# A minibinder along a strand of the Apibacter pyrophosphatase YjhB

The starting design is an 82-residue minibinder that lays its first strand alongside a strand of the target, the NUDIX-family ADP-ribose pyrophosphatase YjhB from Apibacter, whose sequence here may cover just one domain. All structures and outcomes below are computed, not measured.

Target sequence: MEKIKNLNVRVYGLLVKDNSLMFLNEMYAGKQLLKLPGGGLELGEGTLDTLKREFKEELNLEVTIQEHFYTQDFFLKSKLTPDSQLLTVYYKVDCNNFSNLQIIEKSIHEVVWIPLDKINIDTITLPVDKIVLKKLLKKTPRYLE

Starting binder: MLTEEERRARLEEAMDEARALARAHGFSSQREESPDSNTVKLSYSKDGRQFKFRINIDDLADIDAFRADFRAKLEAALAAQQ

A model of the two together, with the target as the first chain:
Amino acid sequence: MEKIKNLNVRVYGLLVKDNSLMFLNEMYAGKQLLKLPGGGLELGEGTLDTLKREFKEELNLEVTIQEHFYTQDFFLKSKLTPDSQLLTVYYKVDCNNFSNLQIIEKSIHEVVWIPLDKINIDTITLPVDKIVLKKLLKKTPRYLE
Amino acid sequence: MLTEEERRARLEEAMDEARALARAHGFSSQREESPDSNTVKLSYSKDGRQFKFRINIDDLADIDAFRADFRAKLEAALAAQQ
Repeated sequence: MEKIKNLNVRVYGLLVKDNSLMFLNEMYAGKQLLKLPGGGLELGEGTLDTLKREFKEELNLEVTIQEHFYTQDFFLKSKLTPDSQLLTVYYKVDCNNFSNLQIIEKSIHEVVWIPLDKINIDTITLPVDKIVLKKLLKKTPRYLE
Repeated sequence: MLTEEERRARLEEAMDEARALARAHGFSSQREESPDSNTVKLSYSKDGRQFKFRINIDDLADIDAFRADFRAKLEAALAAQQ
């Protein structure tokens, strides 16, 4: 595959509140996709800057980064732009004030809180999200099983 | 008598309508799924203001009642801004 010309770095947050994980319903090509909050790294910023900016820009939330969780370690070709590869990075995040939550990003239609024990990994579309969720559910304290 | 699947479908349609109307007035929609029941919690927020619903899918009696209650609460929230 010598046609890859671009690298897109994307950063996502795992935000757990009251034993539920934050997902976003986002419209894409006429379909709703259940996604984790985050987005593309821009030139001039690190992954932590990216994640704080995306939560602010998409949801008007101030988050704190707790720890790195997962970095994709295999080749992933973009389905949308075949000459691009993706590198995805995931962090655990916290938010101590949801009173200002506001969906700013037009493509995001709603915030969906799913209890950790109700997340159906088989219905998750994005393959890296499946890997991350499997890891998250294994490492979560017993009360989450 | 409606099946659980039919009740869920009616609720999803009503939630989509409510979300669209809330969005038109600048409200953000949140949904919380329940771990051990057919209860769905809905909340709509704007500038720190919020109104909420709790719906038990097994007890969903009249989706038109939900729609009417949603509109009344939305109107009350809009009036509070003025």

The binder's S29, R31 and E33 form backbone hydrogen bonds with the target's V111 and W113. Among the side chains, binder R31 makes a salt bridge with target E110, Q30 hydrogen-bonds to target W113, and E32 rests against that same tryptophan. On the first helix, binder R19 also pairs with target E110, while R23 reaches the backbone of target K106 and I108. At one end of the pairing, binder S28 hydrogen-bonds to the backbone of target I103. At the other, the binder's S34 and P35 meet the target's K118 and P115.

Each candidate is built from, and compared with, the best design so far, called the parent sequence.

## The body behind the interface

The first candidate combines D59→E in a loop with A77→Q in the second helix, and is a far poorer predicted binder. Neither original residue is in steady contact with the target, yet the candidate cannot be placed reliably. The contacts offer no explanation, and the two changes cannot be separated.

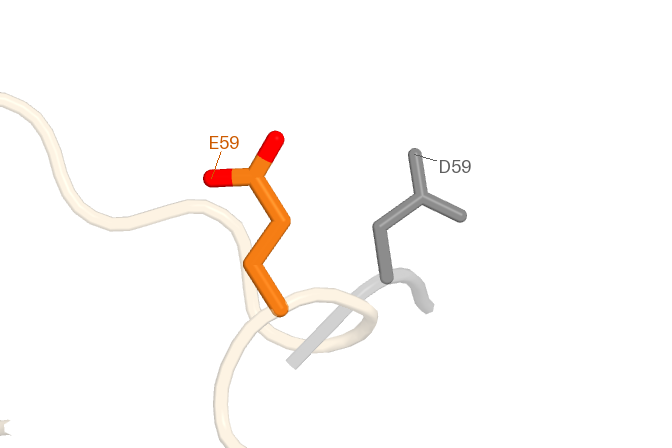
D59→E with the candidate overlaid on the parent's pose and no target residue near enough to draw; close-ups show old side chains in gray, new ones in orange and target residues in blue. Each close-up shows one of several predicted models, with close polar atoms joined by dashes; the discussion ignores those that don't recur across predictions.

I63→V, also in the second helix, brings a large predicted loss. The isoleucine has no lasting target contact, but with valine the docking becomes uncertain. Removing one carbon may loosen the binder's own packing, though the interface contacts cannot tell us.

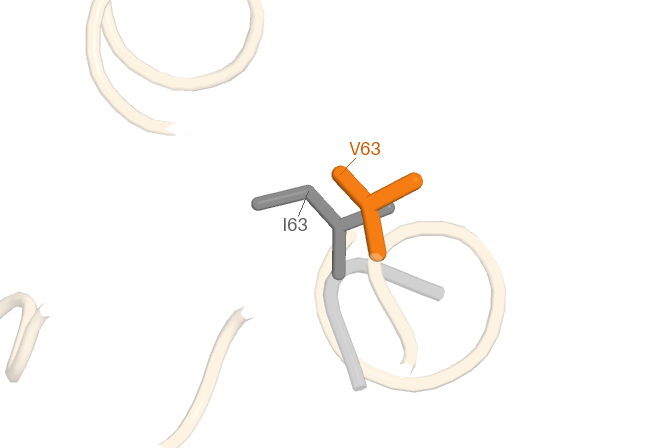
I63→V overlaid on the parent's pose, with no target residue in range.

## The paired strand and its flanks

With R31→N, the candidate is predicted to bind much worse. The arginine sits mid-strand, pairing its backbone with target V111 and W113 while its side chain lies over V112 and bridges to E110. The asparagine version finds no dependable position. A short, neutral side chain probably cannot replace that reach and charge, and asparagine is also less suited to strands.

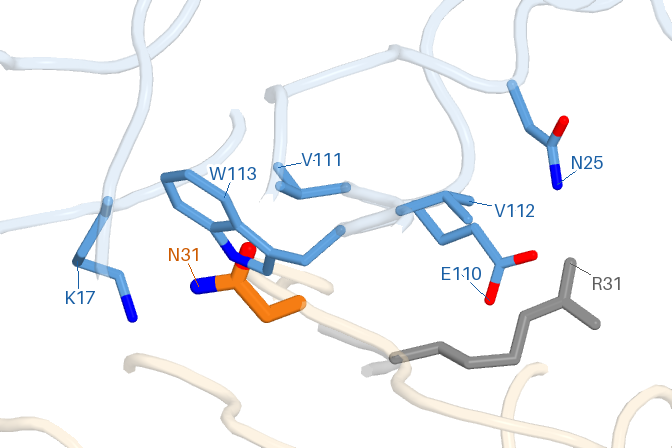
R31→N overlaid on the parent's pose, near target E110, V111, V112 and W113.

P35→A, in the loop after the strand, yields a better predicted binder. The proline leans on target P115, whereas the alanine forms a backbone hydrogen bond with target K118, and binder S34 loses its own bond to that lysine. Removing the proline ring may let the loop settle more comfortably. A35 joins the parent sequence.

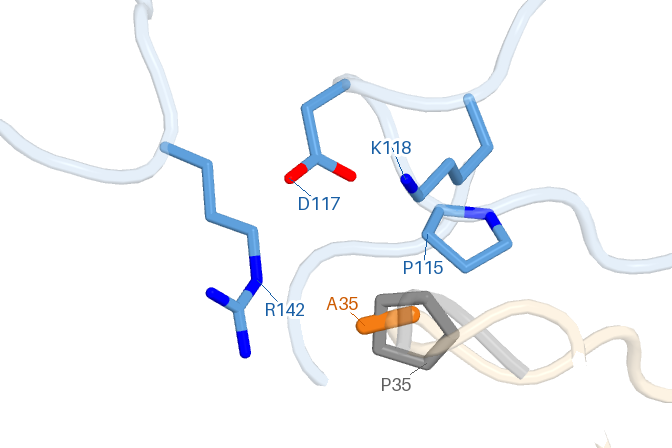
P35→A beside target P115, D117, K118 and R142.

E32→K makes the modelled interaction much weaker. The glutamate lies against target W113, but with lysine the binder docks differently. There K32 forms salt bridges with target E26 and E105, touches S107 and comes close to the like charge of the target's K35. New salt bridges are no sign of progress in themselves, and these come with the loss of the original arrangement.

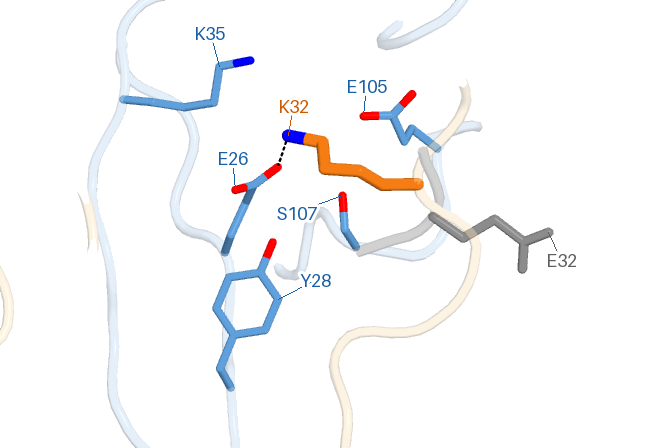
E32→K with the parent overlaid on the new pose, near target E26, K35, E105 and S107.

Arginine at the same position, E32→R, is also expected to hurt badly. The contact with target W113 gives way to a complex with no trustworthy arrangement. Both basic residues fare poorly, which suggests that this side of the binder strand tolerates positive charge badly.

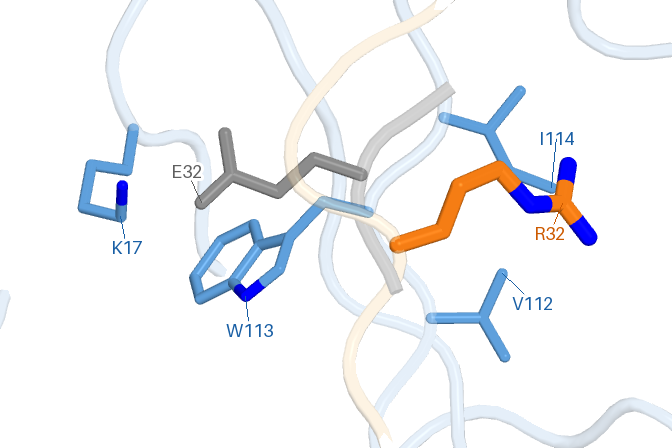
E32→R overlaid on the parent's pose, near target K17, V112, W113 and I114.

For R19→Y in the first helix, the result is a large predicted loss. In the starting complex, the arginine lies against target H109 and forms a salt bridge with E110; with tyrosine, the binder's placement is unresolved. A rigid, uncharged ring is plausibly a poor substitute for a flexible, positive side chain beside this polar patch.

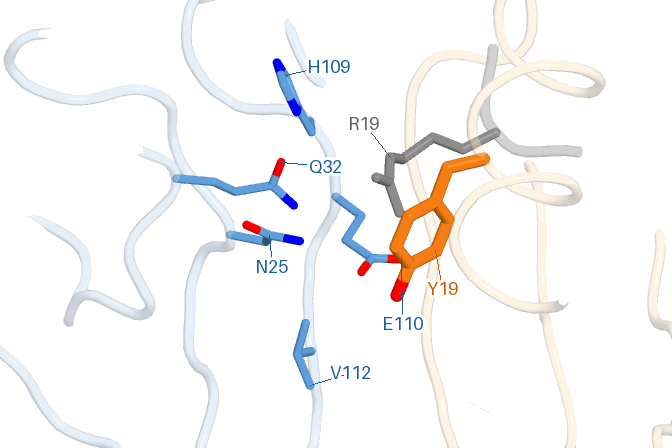
R19→Y overlaid on the parent's pose, near target H109, E110 and V112.

The candidate carrying S34→E is predicted to bind far worse. This loop serine only grazes target P115 and K118. A glutamate might seem a natural partner for the lysine, but no convincing complex emerges. So light a contact explains little, although the loop may need a small or uncharged residue here.

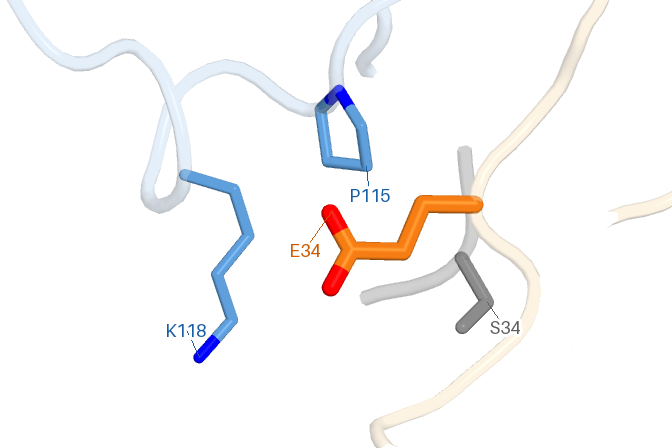
S34→E overlaid on the parent's pose, beside target P115 and K118.

Next door, A35→V gives a much poorer predicted binder. The alanine's backbone bonds to target K118, while the valine version has no well-defined placement. Valine branches close to the backbone and may disfavor the shape this loop needs. With alanine ahead of both proline and valine, a small, unbranched residue seems to fit best.

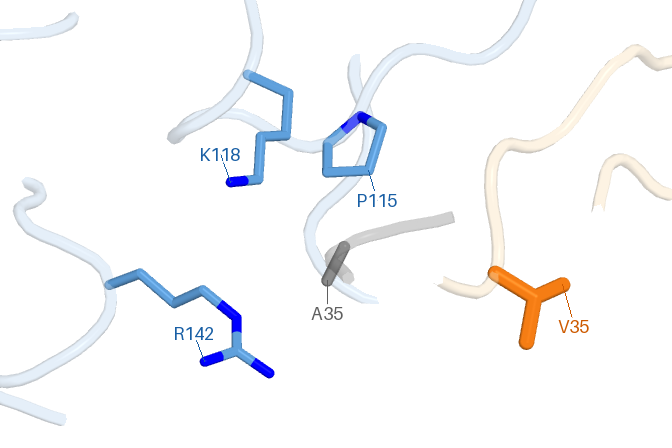
A35→V overlaid on the parent's pose, near target P115, K118 and R142.

## The second strand and the following loop

Together, T39→I in the second strand and D47→G in the loop beyond it produce a predicted gain. Neither position holds a steady target contact before or after, so the interface does not explain the result. Isoleucine suits strands and glycine suits tight turns, so the binder's own fold may benefit, but neither change can be credited alone. Both are carried forward.

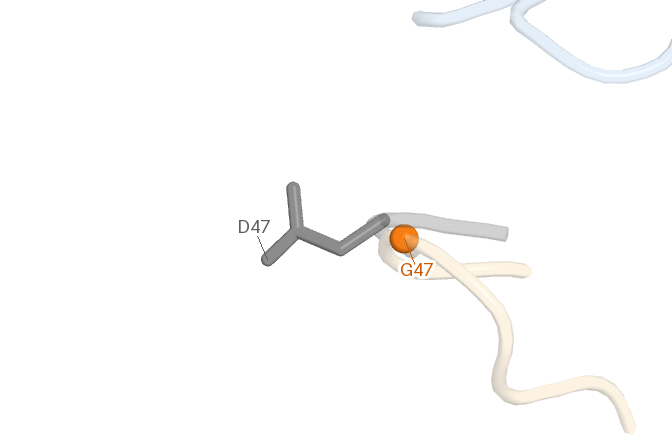
D47→G, with no target residue close enough to appear.

## Across the strand and first helix

When S28→F and S29→F are combined, the modelled interaction gets far weaker. In the parent, S28 nestles against target I103 and hydrogen-bonds to its backbone, and S29 pairs with target V111. With the phenylalanines, the docking is unreliable. The rings remove the serine hydroxyls and may crowd the approach of the two backbones, though either change could be responsible.

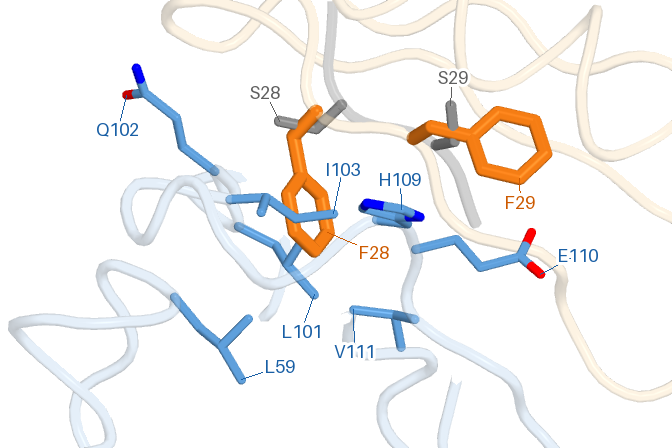
S28→F and S29→F overlaid on the parent's pose, near target L101, Q102, I103, E110 and V111.

R31→S with D36→R is expected to hurt greatly. D36, in the loop, has no persistent target contact, whereas R31 supplies the salt bridge to target E110 and the contact with V112. The candidate settles on no clear binding mode. Losing R31 could be enough, given the asparagine result, but the effect of R36 is unknown.

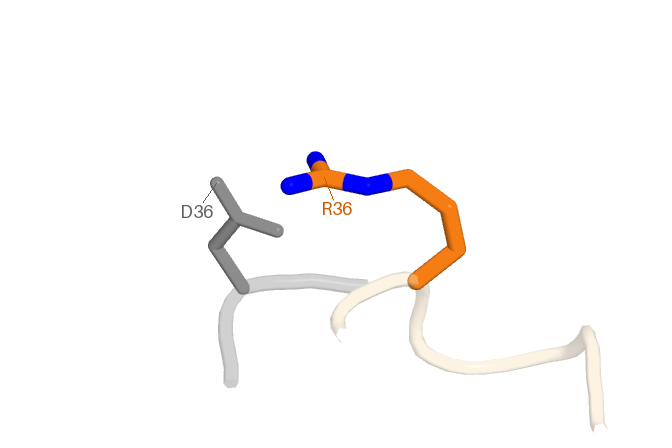
D36→R overlaid on the parent's pose, with no target residue nearby to draw.

The pair R23→L and S28→D makes for a far poorer predicted binder. In this parent, R23 hydrogen-bonds to the backbone of target E105 and I108 and lies along K106, while S28 bonds to the backbone of I103. The candidate sits differently, with neither new residue steadily touching the target. Leucine has no side-chain hydrogen-bond donor, and neither does charged aspartate, so both changes may weaken the hold on this target loop.

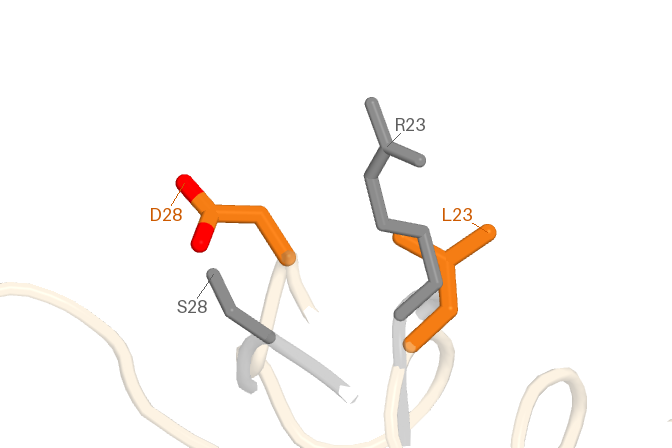
R23→L and S28→D with the parent overlaid on the new pose, where no target residue is close enough to show.

A large predicted loss follows D16→H with R31→H. Binder D16, on the first helix, merely brushes the target's Q32, while R31 is engaged with target E110 and V112. With both histidines, the complex is poorly determined. Histidine is shorter than arginine and mostly neutral, so position 31 is the likelier cause, although the pair does not isolate it.

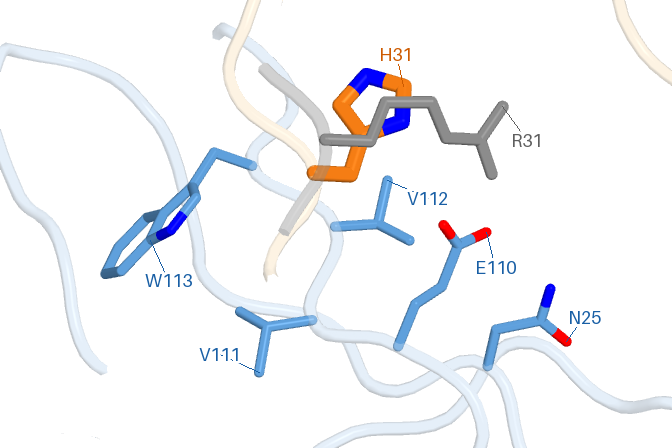
R31→H overlaid on the parent's pose, near target N25, E110, V111, V112 and W113.

Combining R19→N with D36→E gives a candidate predicted to bind worse. The parent's R19 lies against target H109 and hydrogen-bonds to it. The asparagine bonds to target E110 instead, and binder S29 gains a contact with that glutamate. Position 36 has no steady contact in either form. Keeping a polar link may be why the loss is milder than with tyrosine, though E36 could also contribute.

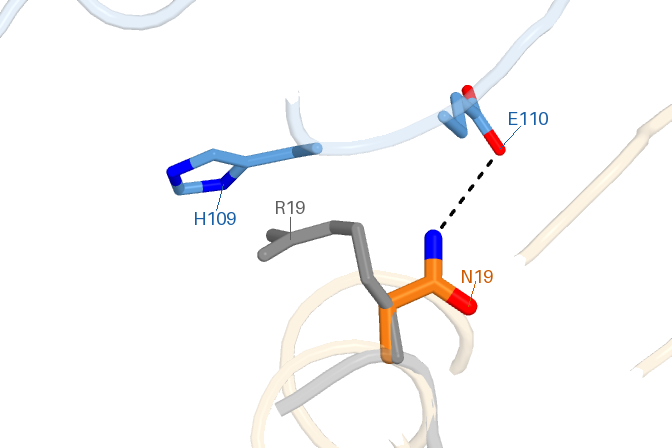
R19→N beside target H109 and E110.

With E33→Y in the first strand and S43→T in the second, the modelled interaction gets stronger. Position 33 keeps its backbone pairing with target W113, but the glutamate touches target I114, whereas the tyrosine rests on V112. Position 43 makes no lasting target contact either way. An aromatic ring covering valine is a plausible benefit, as is threonine's preference for strands, so the credit stays with the pair. Both enter the parent sequence.

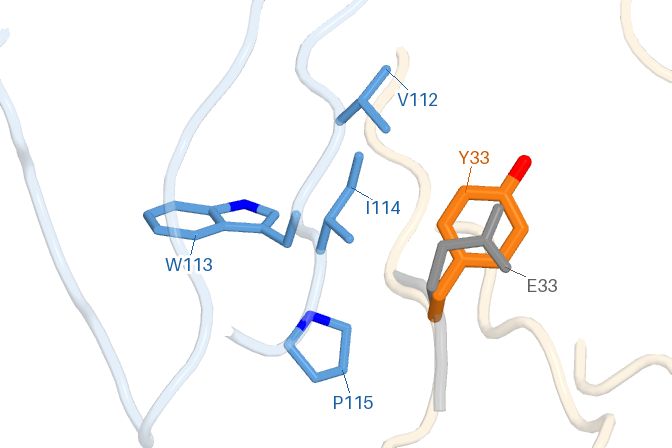
E33→Y beside target V112, W113, I114 and P115.

Y33→D together with S34→D is predicted to bind much worse. The tyrosine covers target V112 and pairs with W113, and the serine lightly touches target P115 and K118. The double aspartate has no credible docked position. Aspartate is a poor strand former and offers little nonpolar surface, and the acid at 34 echoes the earlier glutamate there, so either change may matter.

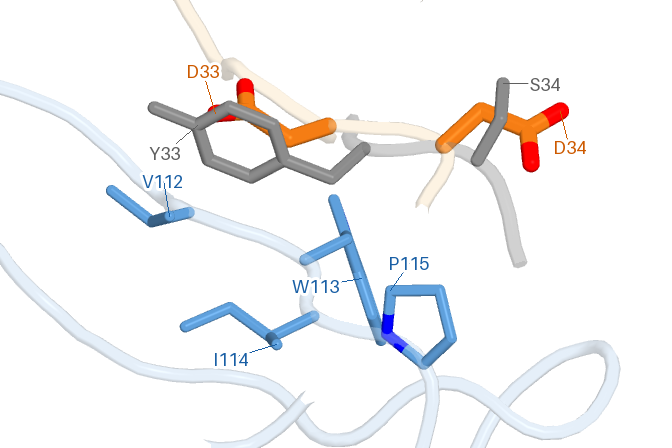
Y33→D and S34→D overlaid on the parent's pose, near target V112, W113, I114 and P115.

R31→T with E32→I is expected to hurt severely. The original side chains provide the salt bridge to target E110 and the contacts with V112 and W113, and the candidate's position on the target is uncertain. Both replacements favor strands, which suggests that strand preference cannot make up for losing these long, charged side chains.

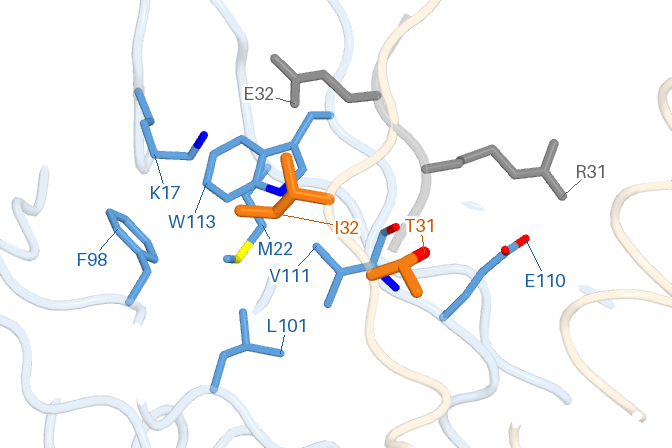
R31→T and E32→I overlaid on the parent's pose, near target K17, L101, E110, V111 and W113.

## What the target wants from a binder

The best design carries P35→A, T39→I, D47→G, E33→Y and S43→T. It is a far better predicted binder than the start, and its interface is modelled with confidence.

Final binder: MLTEEERRARLEEAMDEARALARAHGFSSQREYSADSNIVKLTYSKGGRQFKFRINIDDLADIDAFRADFRAKLEAALAAQQ

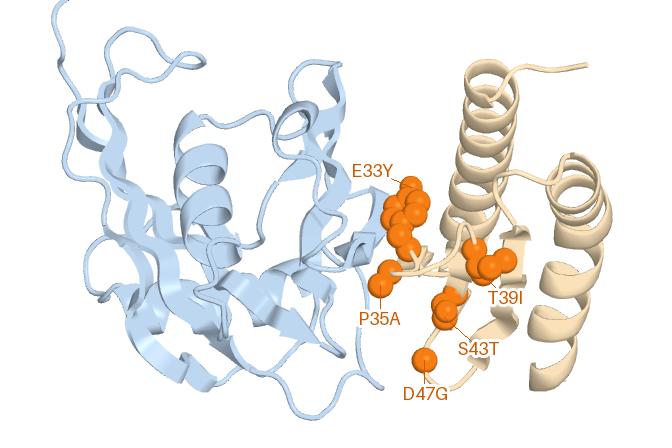
The whole final complex, with the target in pale blue, the binder in pale orange and side chains that differ from the start as orange spheres.

The predictions favor a binder strand whose positions 29, 31 and 33 pair with the backbone of target V111 and W113. Position 31 is best kept as arginine, bridging to target E110 and lying over V112. Glutamate is favored at 32, against target W113, and tyrosine at 33 suits target V112, although it arrives with T43. Binder Q30, never varied, touches target L101 and V111 and hydrogen-bonds to W113.

Around that strand, the models favor long, basic hydrogen-bond donors on the helix: R19 for target H109 and E110, and R23 for the backbone of target K106 and I108. They also favor small residues at the strand's ends, with serine at 28, 29 and 34 and alanine at 35, which in the final complex rests against target P115. The evidence at 23, 28 and 29 comes only from paired changes.

The predictions argue against shorter residues at 31, positive charge at 32, tyrosine at 19, acids at 34, valine at 35 and paired aromatic rings at 28 and 29. Positions away from the target deserve care too, since even I63→V carries a large predicted cost.